How does a small helical protein hold on to a surface that is part helix and part β-strand, where greasy side chains lie among charged ones? It has to bury the former, accommodate the latter, and replace any hydrogen bonds to water that it breaks. Our target is an Lrp/AsnC family transcriptional regulator from Sphingomonadaceae, and our binder is a 91-residue miniprotein. Every structure here is computed, and every verdict on binding is drawn from those models rather than from measurement.

The target sequence: MPELDDTDRRIINILALDGRASDVSLGEQIHLSSTAICRRRRNLEDSGIIKDYSANLDMKALGFGVKIFISIELQSHADTMMGEFEGAILQCPSVSFCALVSGDTYLVAVNVRSIEDYDAIYRKELSALPHISRIESNIMLREVANRKAAPIA

The starting binder: GEFEVIREAIAFLERFRLSRHVQMQINYIRQFIAALEEMRERGDPEAAEEYREIERRLEIAFYLLLQQARFEGLLSEEEVDEFFERVLASR

In silico complex, binder last:
């Protein structure tokens, strides 16, 4: 892991909230030349600290107005069962997020357009997931926050 | 209509001892129906988009309830399919 100095951290924190910030704008905020910012930004990109840039999309405006969070427990915590489940869920294009959390639960997120859309996703992707012992699904009622990163020190 | 099919399914399920999660799902479905019925009575044209949004959530919540009930052994796959088809037909 490359070692970050205070200037690098400030660049990262600004870009985490405004990925379109120009080198000139960053230089004004940090009090460095745009050339110095450009070099530092490139180094962060080349090292992989900045993985990529992407747009945050309004999924509701695109017709995906319902988000479902799914809590999944497996029949056992054996590495084989977890590996088979994780391999299967990676093949589910409708799954936007999956994490194993303490308490041996997978938290999964799926965005859907309609009941017909979810029925198709369930039949094609979710019903074949292996080793499930418990499943609980919740509809997101309100999105209070959805940020890519917290500020770093 | 659609609400009557959903209420029938809930009444069937309430014959059983329900898990906390299933009971919570039923409670939210009842809240969605109550909200939609109130909006229908007002006839507020500015709320038409909000109505469709809540209705979509209701339908998905109902589908989730049916699948949860099947997973817990309260409904057969055939009973899930029958309720689901009846909801779609009642729109």
């Amino acid at each position: 892991m490359p070692e970050l100095d205070d200037t690098d951290r400030r660049i990262i924190n600004i870009l985490a909230l405004d990925g379109r910030a120009s080198d000139v704008s960053l230089g004004e905020q940090i009090h460095l030349s745009s050339t110095a910012i450009c070099r530092r930004r490139r180094n962060l990109e080349d090292s992989g600290i900045i993985k990529d840039y992407s747009a945050n999309l309004d999924m509701k405006a695109l017709g995906f107005g319902v988000k479902i969070f799914i809590s999944i427990e497996l029949q056992s915590h054996a590495d084989t069962m977890m590996g088979e489940f994780e391999g299967a869920i990676l093949q589910c294009p409708s799954v936007s997020f999956c994490a194993l959390v303490s308490g041996d639960t997978y938290l999964v997120a799926v965005n859907v357009r309609s009941i017909e859309d979810y029925d198709a996703i369930y039949r094609k992707e979710l019903s074949a997931l292996p080793h499930i012992s418990r499943i609980e699904s919740n509809i997101m009622l309100r999105e209070v926050a959805n940020r890519k990163a917290a500020p770093i020190a | 209509g659609e609400f009557e099919v959903i209420r029938e399914a809930i009444a069937f399920l309430e014959r059983f001892r329900l898990s906390r999660h299933v009971q919570m799902q039923i409670n939210y479905i009842r809240q969605f129906i109550a909200a939609l019925e109130e909006m229908r009575e007002r006839g507020d044209p500015e709320a038409a988009e909000e109505y469709r949004e809540i209705e979509r959530r209701l339908e998905i919540a109902f589908y989730l309830l049916l699948q949860q009930a099947r997973f817990e052994g309260l409904l057969s796959e055939e009973e899930v399919d029958e309720f689901f088809e009846r909801v779609l037909a009642s729109r």

The binder meets the target mainly through its third helix, with further contacts from the second and fourth. Each variant is built on the current lead, which at first is this starting design.

## Variant 1: L64V/Q67A

The L64V/Q67A variant is predicted to bind far less strongly than the current lead. Both replacements shorten side chains on the binder's third helix. Leu64 rests against the target's Ile68, Tyr118, Ser137 and Ile139, whereas valine reaches only Ile68 and Tyr118. Alanine still touches the target's Tyr122 but cannot make the hydrogen bond that Gln67 does. The interface probably ends up underfilled, though we cannot divide the blame between the replacements.

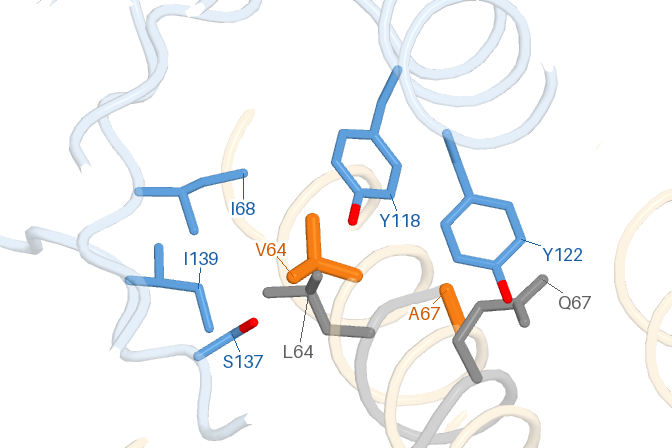
L64V/Q67A near the target's Ile68, Tyr118, Tyr122, Ser137 and Ile139, with old side chains in gray, new ones in orange and target residues in blue. Throughout, dashed lines are the polar contacts of just the one model drawn; a bond that most other predictions lack is treated as absent in the text.

## Variant 2: H21F/Y28F

Under H21F/Y28F, predicted affinity holds steady. On the binder's second helix, His21 lies against the target's Glu136 and hydrogen-bonds to the backbone of Ser137. Phenylalanine gives up that bond but leans on both residues. Meanwhile Phe28 loses the steady contact that Tyr28 has with the target's Leu141. These changes seem tolerable together, but with no gain, neither is kept.

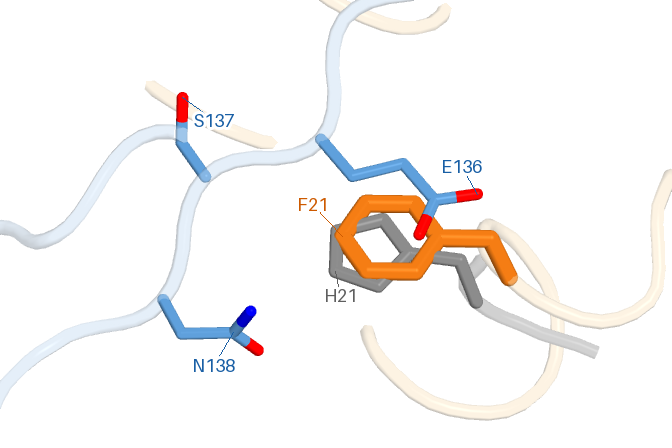
H21F beside the target's Glu136, Ser137 and Asn138.

## Variant 3: Q68Y/L88Y

Q68Y/L88Y appears severely detrimental to predicted binding. In the current lead, the binder's Gln68 hydrogen-bonds to the backbone of the target's Ile135, while Leu88, on the fourth helix, only grazes Ile115 and Glu116. The variant cannot be placed reliably on the target, so we have no new contacts to read. Losing the backbone bond and adding bulky rings are both plausible causes.

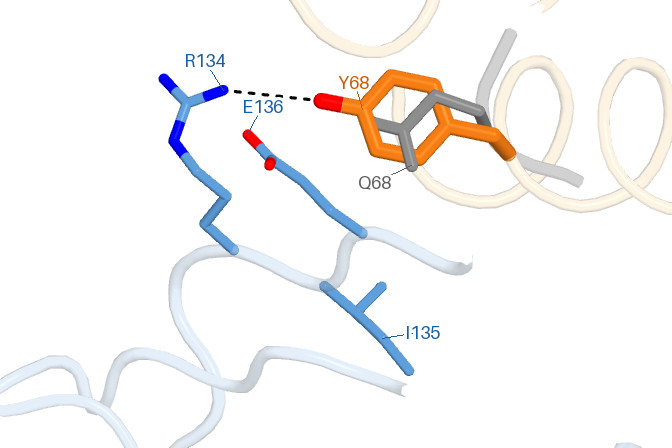
Q68Y with the target's Arg134, Ile135 and Glu136.

## Variant 4: F71L/R91I

After F71L/R91I, modelled binding deteriorates sharply. The binder's Phe71 spreads its ring along the target from Ile132 through Ile135, and the smaller leucine retains only Ile135. At the binder's tail, isoleucine finds no lasting contact to replace the salt bridge from Arg91 to the target's Glu116. Either loss could account for the drop.

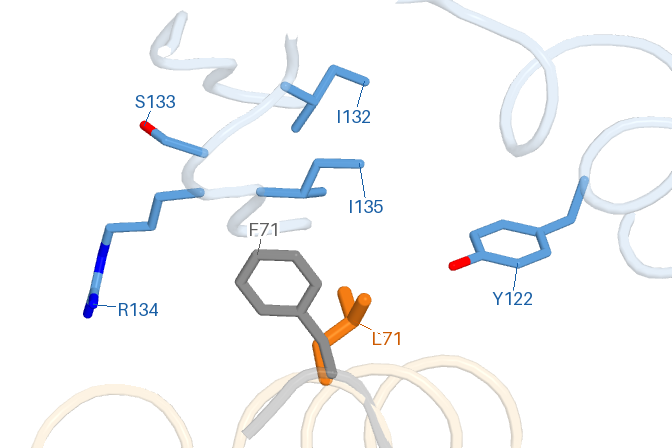
F71L beside the target's Tyr122 and the stretch from Ile132 to Ile135.

## Variant 5: Q67L

Here's what Q67L does to this binder: it raises predicted affinity. Gln67 touches the target's Tyr122 and hydrogen-bonds to it. Leucine forfeits the bond but nestles against both Tyr118 and Tyr122, while the binder's Tyr63 loses its own contact with Tyr122.

A hydrogen bond that competes with water often brings little net benefit, and covering these aromatic rings with a nonpolar side chain is apparently worth more. Since this replacement comes alone, we can give it the credit. Q67L becomes the current lead.

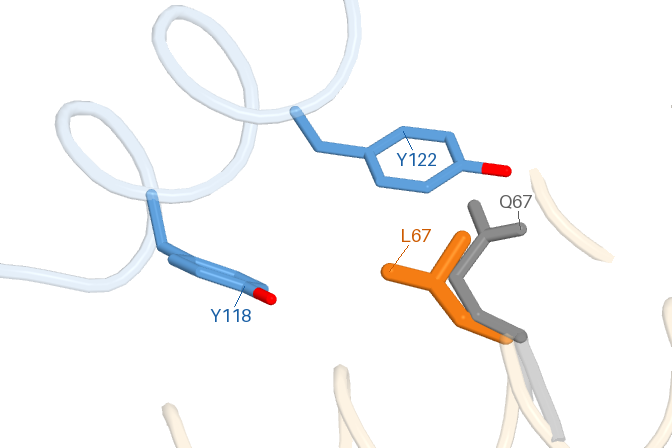
Q67L beside the target's Tyr118 and Tyr122.

## Variant 6: H21D

H21D makes predicted binding much weaker. Aspartate forms a salt bridge with the target's Arg134, but it also brings a negative charge close to Glu136 and loses histidine's packing and its bond to the Ser137 backbone. The earlier phenylalanine lacks that bond too, with no evident penalty, so repulsion and lost packing are the likelier explanations. A new salt bridge has to be judged along with its neighbors.

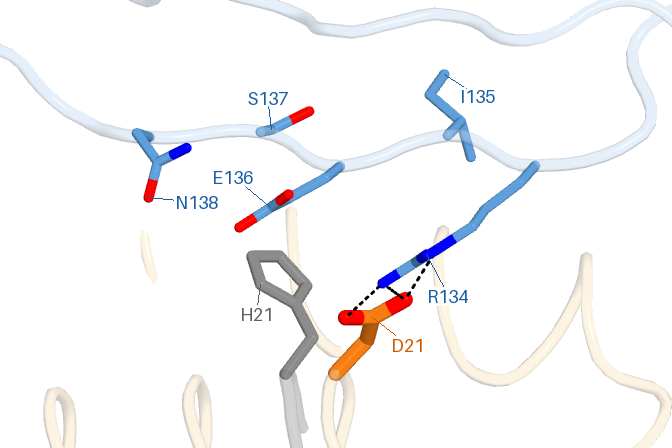
H21D alongside the target strand from Arg134 to Asn138.

## Variant 7: H21F

The H21F variant seems, in the model, to bind about as strongly as the current lead. The ring lies along the target's Glu136, Ser137 and Asn138, and the binder's Gln25 picks up a hydrogen bond to Asn138. These contacts may offset the loss of histidine's backbone bond. His21 stays.

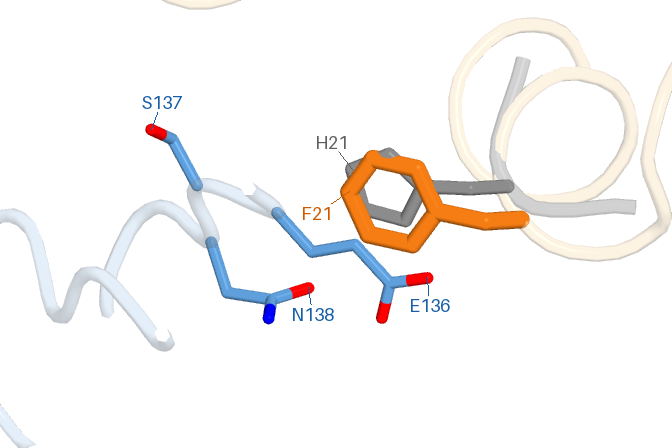
H21F with the target's Glu136, Ser137 and Asn138.

## Variant 8: I60T/R91L

Under I60T/R91L, computed affinity falls steeply. The binder's Ile60 sits in a largely hydrophobic patch formed by the target's Val66, Ile68, Ser114, Ile115 and Ile139. Threonine loses touch with Ser114 and Ile115 and brings a hydroxyl into greasy surroundings, which is probably costly. Leu91 also gives up the salt bridge to the target's Glu116. Both variants that remove Arg91 so far fare badly, but each carries another suspect.

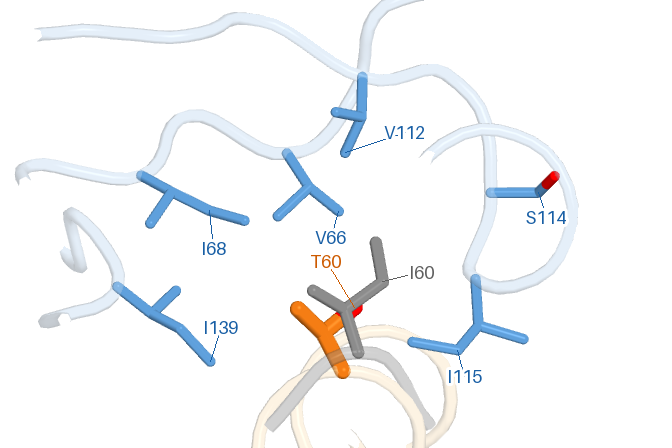
I60T among the target's Val66, Ile68, Val112, Ser114, Ile115 and Ile139.

## Variant 9: L67G/F84Y

L67G/F84Y looks strongly detrimental to modelled binding. Glycine has no side chain to cover the target's Tyr118 and Tyr122, and it also tends to destabilize helices. On the binder's fourth helix, Tyr84 keeps phenylalanine's contact with the target's Ile115 but loses Asp119. Given what Q67L shows, the emptied position 67 is the natural suspect, although this pair does not isolate it.

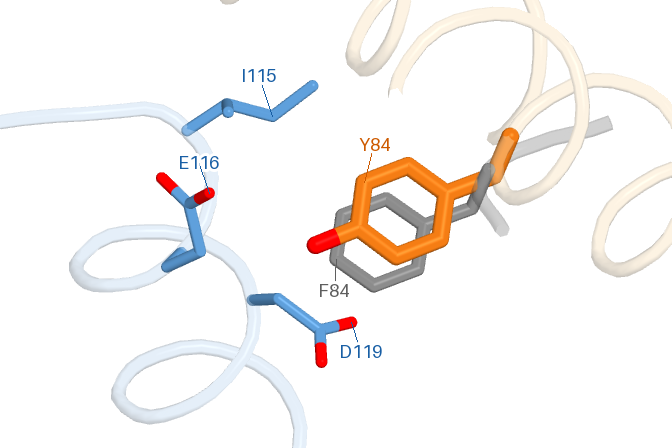
F84Y near the target's Ile115, Glu116 and Asp119.

## Variant 10: E59F/I60F

With E59F/I60F, predicted binding deteriorates badly. The binder's Glu59 lies against the target's Ile115, which Phe59 hardly reaches. Phe60 stays in the hydrophobic patch, gaining the target's Val112 but losing Ile68. A rigid ring may fit here less well than a compact, branched side chain, though the contacts alone do not explain so large a drop.

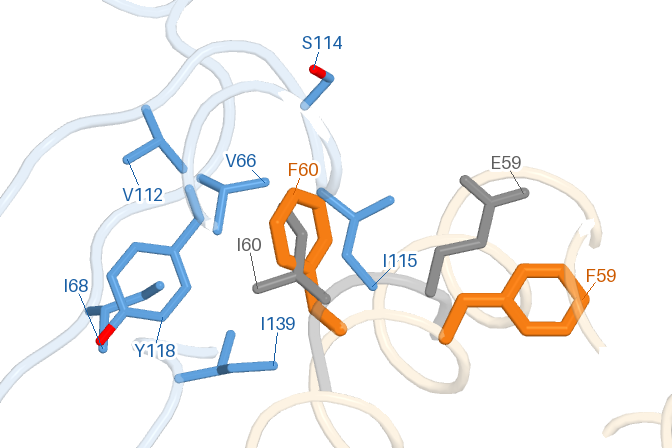
E59F/I60F near the target's Val66, Ile68, Val112, Ile115 and Ile139.

## Variant 11: R56N/I60V

As for R56N/I60V, it raises the computed affinity. In the current lead, the binder's Arg56 lies across the target's Val66, Arg113 and Ser114. Asparagine trades that packing for a hydrogen bond to the Arg113 backbone, a bond that arginine also makes in the starting model. Val60 keeps most of isoleucine's partners, exchanging the target's Ile115 for Val112.

Valine is about the size of threonine but has no hydroxyl, which suggests that this patch prefers a compact, fully nonpolar group. Removing a positive charge near Arg113 may help as well. We cannot separate the two effects, and both replacements join Q67L in the current lead.

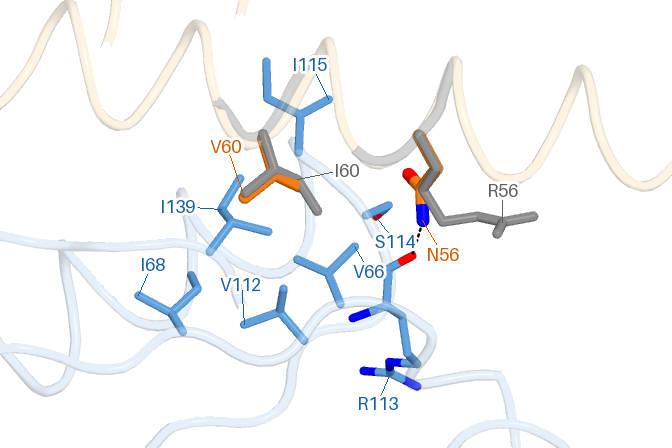
R56N/I60V with the target's Val66, Ile68, Val112, Arg113, Ser114, Ile115 and Ile139.

## Variant 12: S19R/R57Y

S19R/R57Y makes modelled binding weaker. The binder's Ser19, in a loop, has no stable contact with the target. Arginine there forms a salt bridge with the target's Glu136 but approaches the like-charged Arg134, mirroring the conflict we see with Asp21. On the third helix, Arg57 only brushes the target, whereas Tyr57 rests on Val66 and Ile139 and hydrogen-bonds to the Gly65 backbone. Despite those added contacts the pair loses ground, perhaps through repulsion.

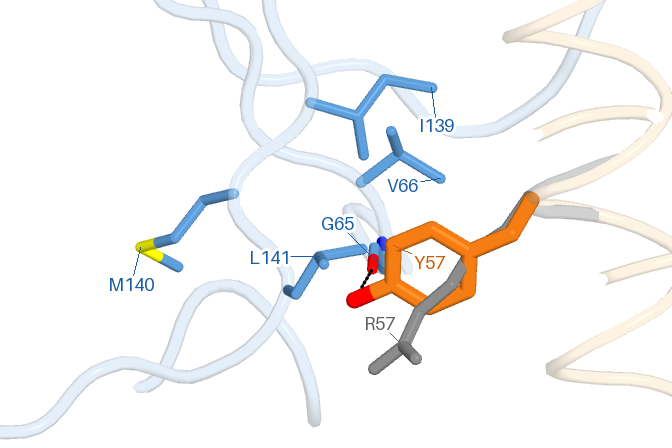
R57Y near the target's Gly65, Val66, Ile139 and Leu141.

## Variant 13: H21F

On this newer background, the H21F variant is predicted to bind about as strongly as the current lead. Phenylalanine again exchanges the backbone bond for packing along the target's Glu136 to Asn138, and the binder's Gln25 again bonds to Asn138. The binder's Tyr28 slips off the target's Leu141 with no apparent net cost. We keep histidine.

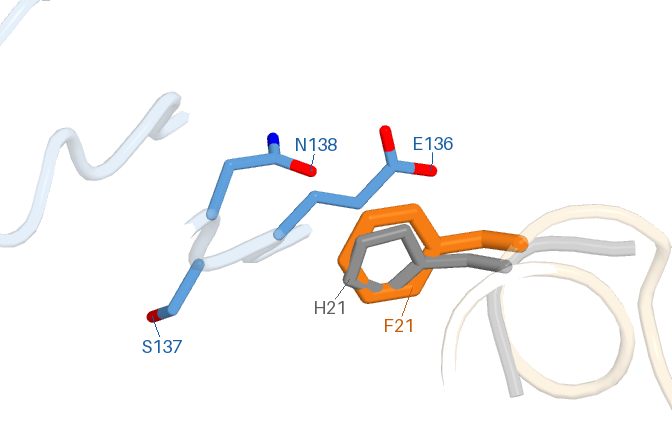
H21F next to the target's Glu136, Ser137 and Asn138.

## Variant 14: L64Y/L67V

Under L64Y/L67V, expected affinity goes down dramatically. The two binder leucines normally cover the target's Ile68, Tyr118, Tyr122, Ser137 and Ile139 between them. With these replacements, the model finds no dependable binding arrangement, so any explanation is tentative. Tyrosine may be too large for position 64, and valine may be too short at 67, besides being a poorer helix former.

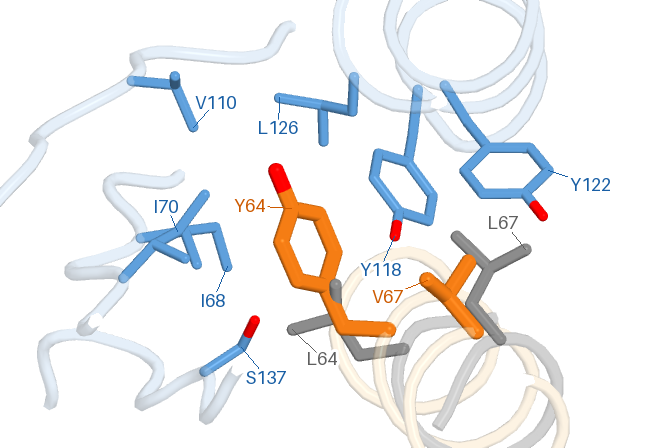
L64Y/L67V with the target's Ile68, Tyr118, Tyr122 and Ser137.

## Variant 15: F84K

F84K appears inconsequential for predicted binding. The binder's Phe84 touches the target's Ile115 and Asp119. Lysine lets go of Ile115 and forms a salt bridge with Asp119, while coming close to the positive Arg123. The gains and losses seem to cancel, so an aromatic ring is apparently optional here. The current lead is unchanged.

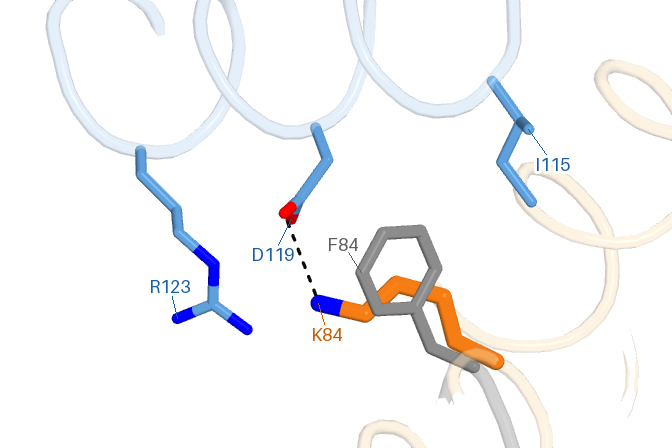
F84K beside the target's Ile115, Asp119 and Arg123.

## Variant 16: H21F/R57Y

After H21F/R57Y, computed binding remains comparable. Phe21 takes its familiar place along the target's Glu136 to Asn138, and Tyr57 replaces arginine's glancing contacts with packing against Val66 alone. Since H21F is neutral by itself, R57Y probably is too. That points toward Arg19 as the trouble in S19R/R57Y, although the tyrosine makes different contacts there. Neither replacement is kept.

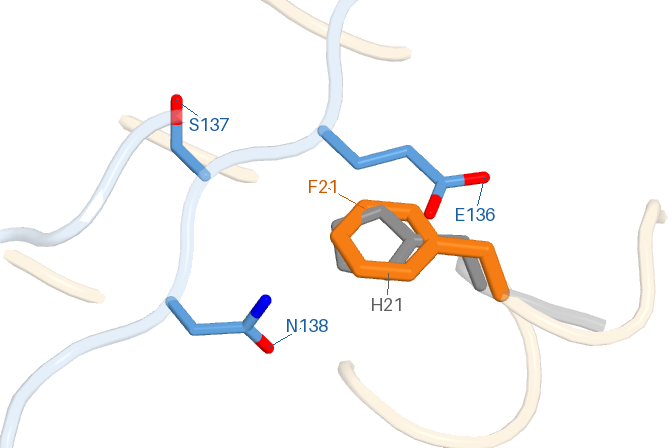
H21F against the target's Glu136, Ser137 and Asn138.

## What this target asks of a binder

The best design overall carries R56N/I60V/Q67L. It is predicted to bind far more strongly than the starting binder, and its interface is modelled with confidence.

Its sequence: GEFEVIREAIAFLERFRLSRHVQMQINYIRQFIAALEEMRERGDPEAAEEYREIENRLEVAFYLLLLQARFEGLLSEEEVDEFFERVLASR

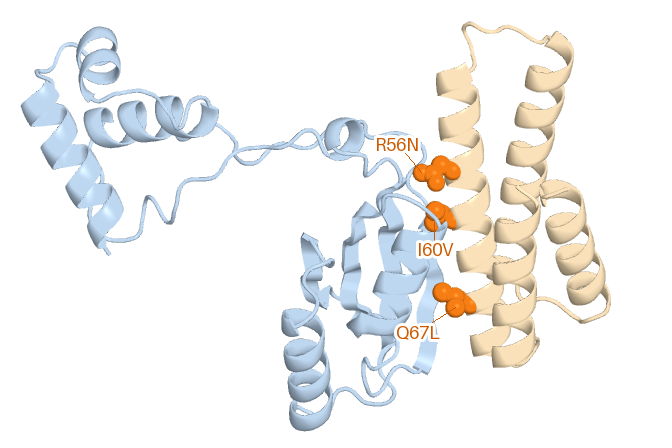
The whole final complex, with the target in pale blue, the binder in pale orange and the side chains that differ from the start as orange spheres.

The predictions favor a well-fitted nonpolar stripe on the binder's third helix: compact valine at 60 for the target's Val66, Ile68 and Ile139, leucine at 64 reaching Ile68 and Tyr118, leucine at 67 against Tyr118 and Tyr122, and phenylalanine at 71 along Ile132 to Ile135. The clearest evidence is for Leu67, since the others change only in pairs.

Around that stripe, the favored design bonds to the target's backbone through Asn56 and Gln68, and to its Asp119 through Tyr63. Binder residues Glu53, Asp81 and Arg91 pair with the target's Lys60, Arg123 and Glu116, respectively, though their individual worth is untested. There is room for choice in histidine or phenylalanine at 21, phenylalanine or lysine at 84, and probably arginine or tyrosine at 57.

The predictions discourage stripping back the side chains at 64, 67 or 71, putting a hydroxyl at 60, and forcing aromatic rings into 60, 64 or 68. They also caution against placing a charge beside the target's Arg134 and Glu136, where attracting one can mean repelling the other.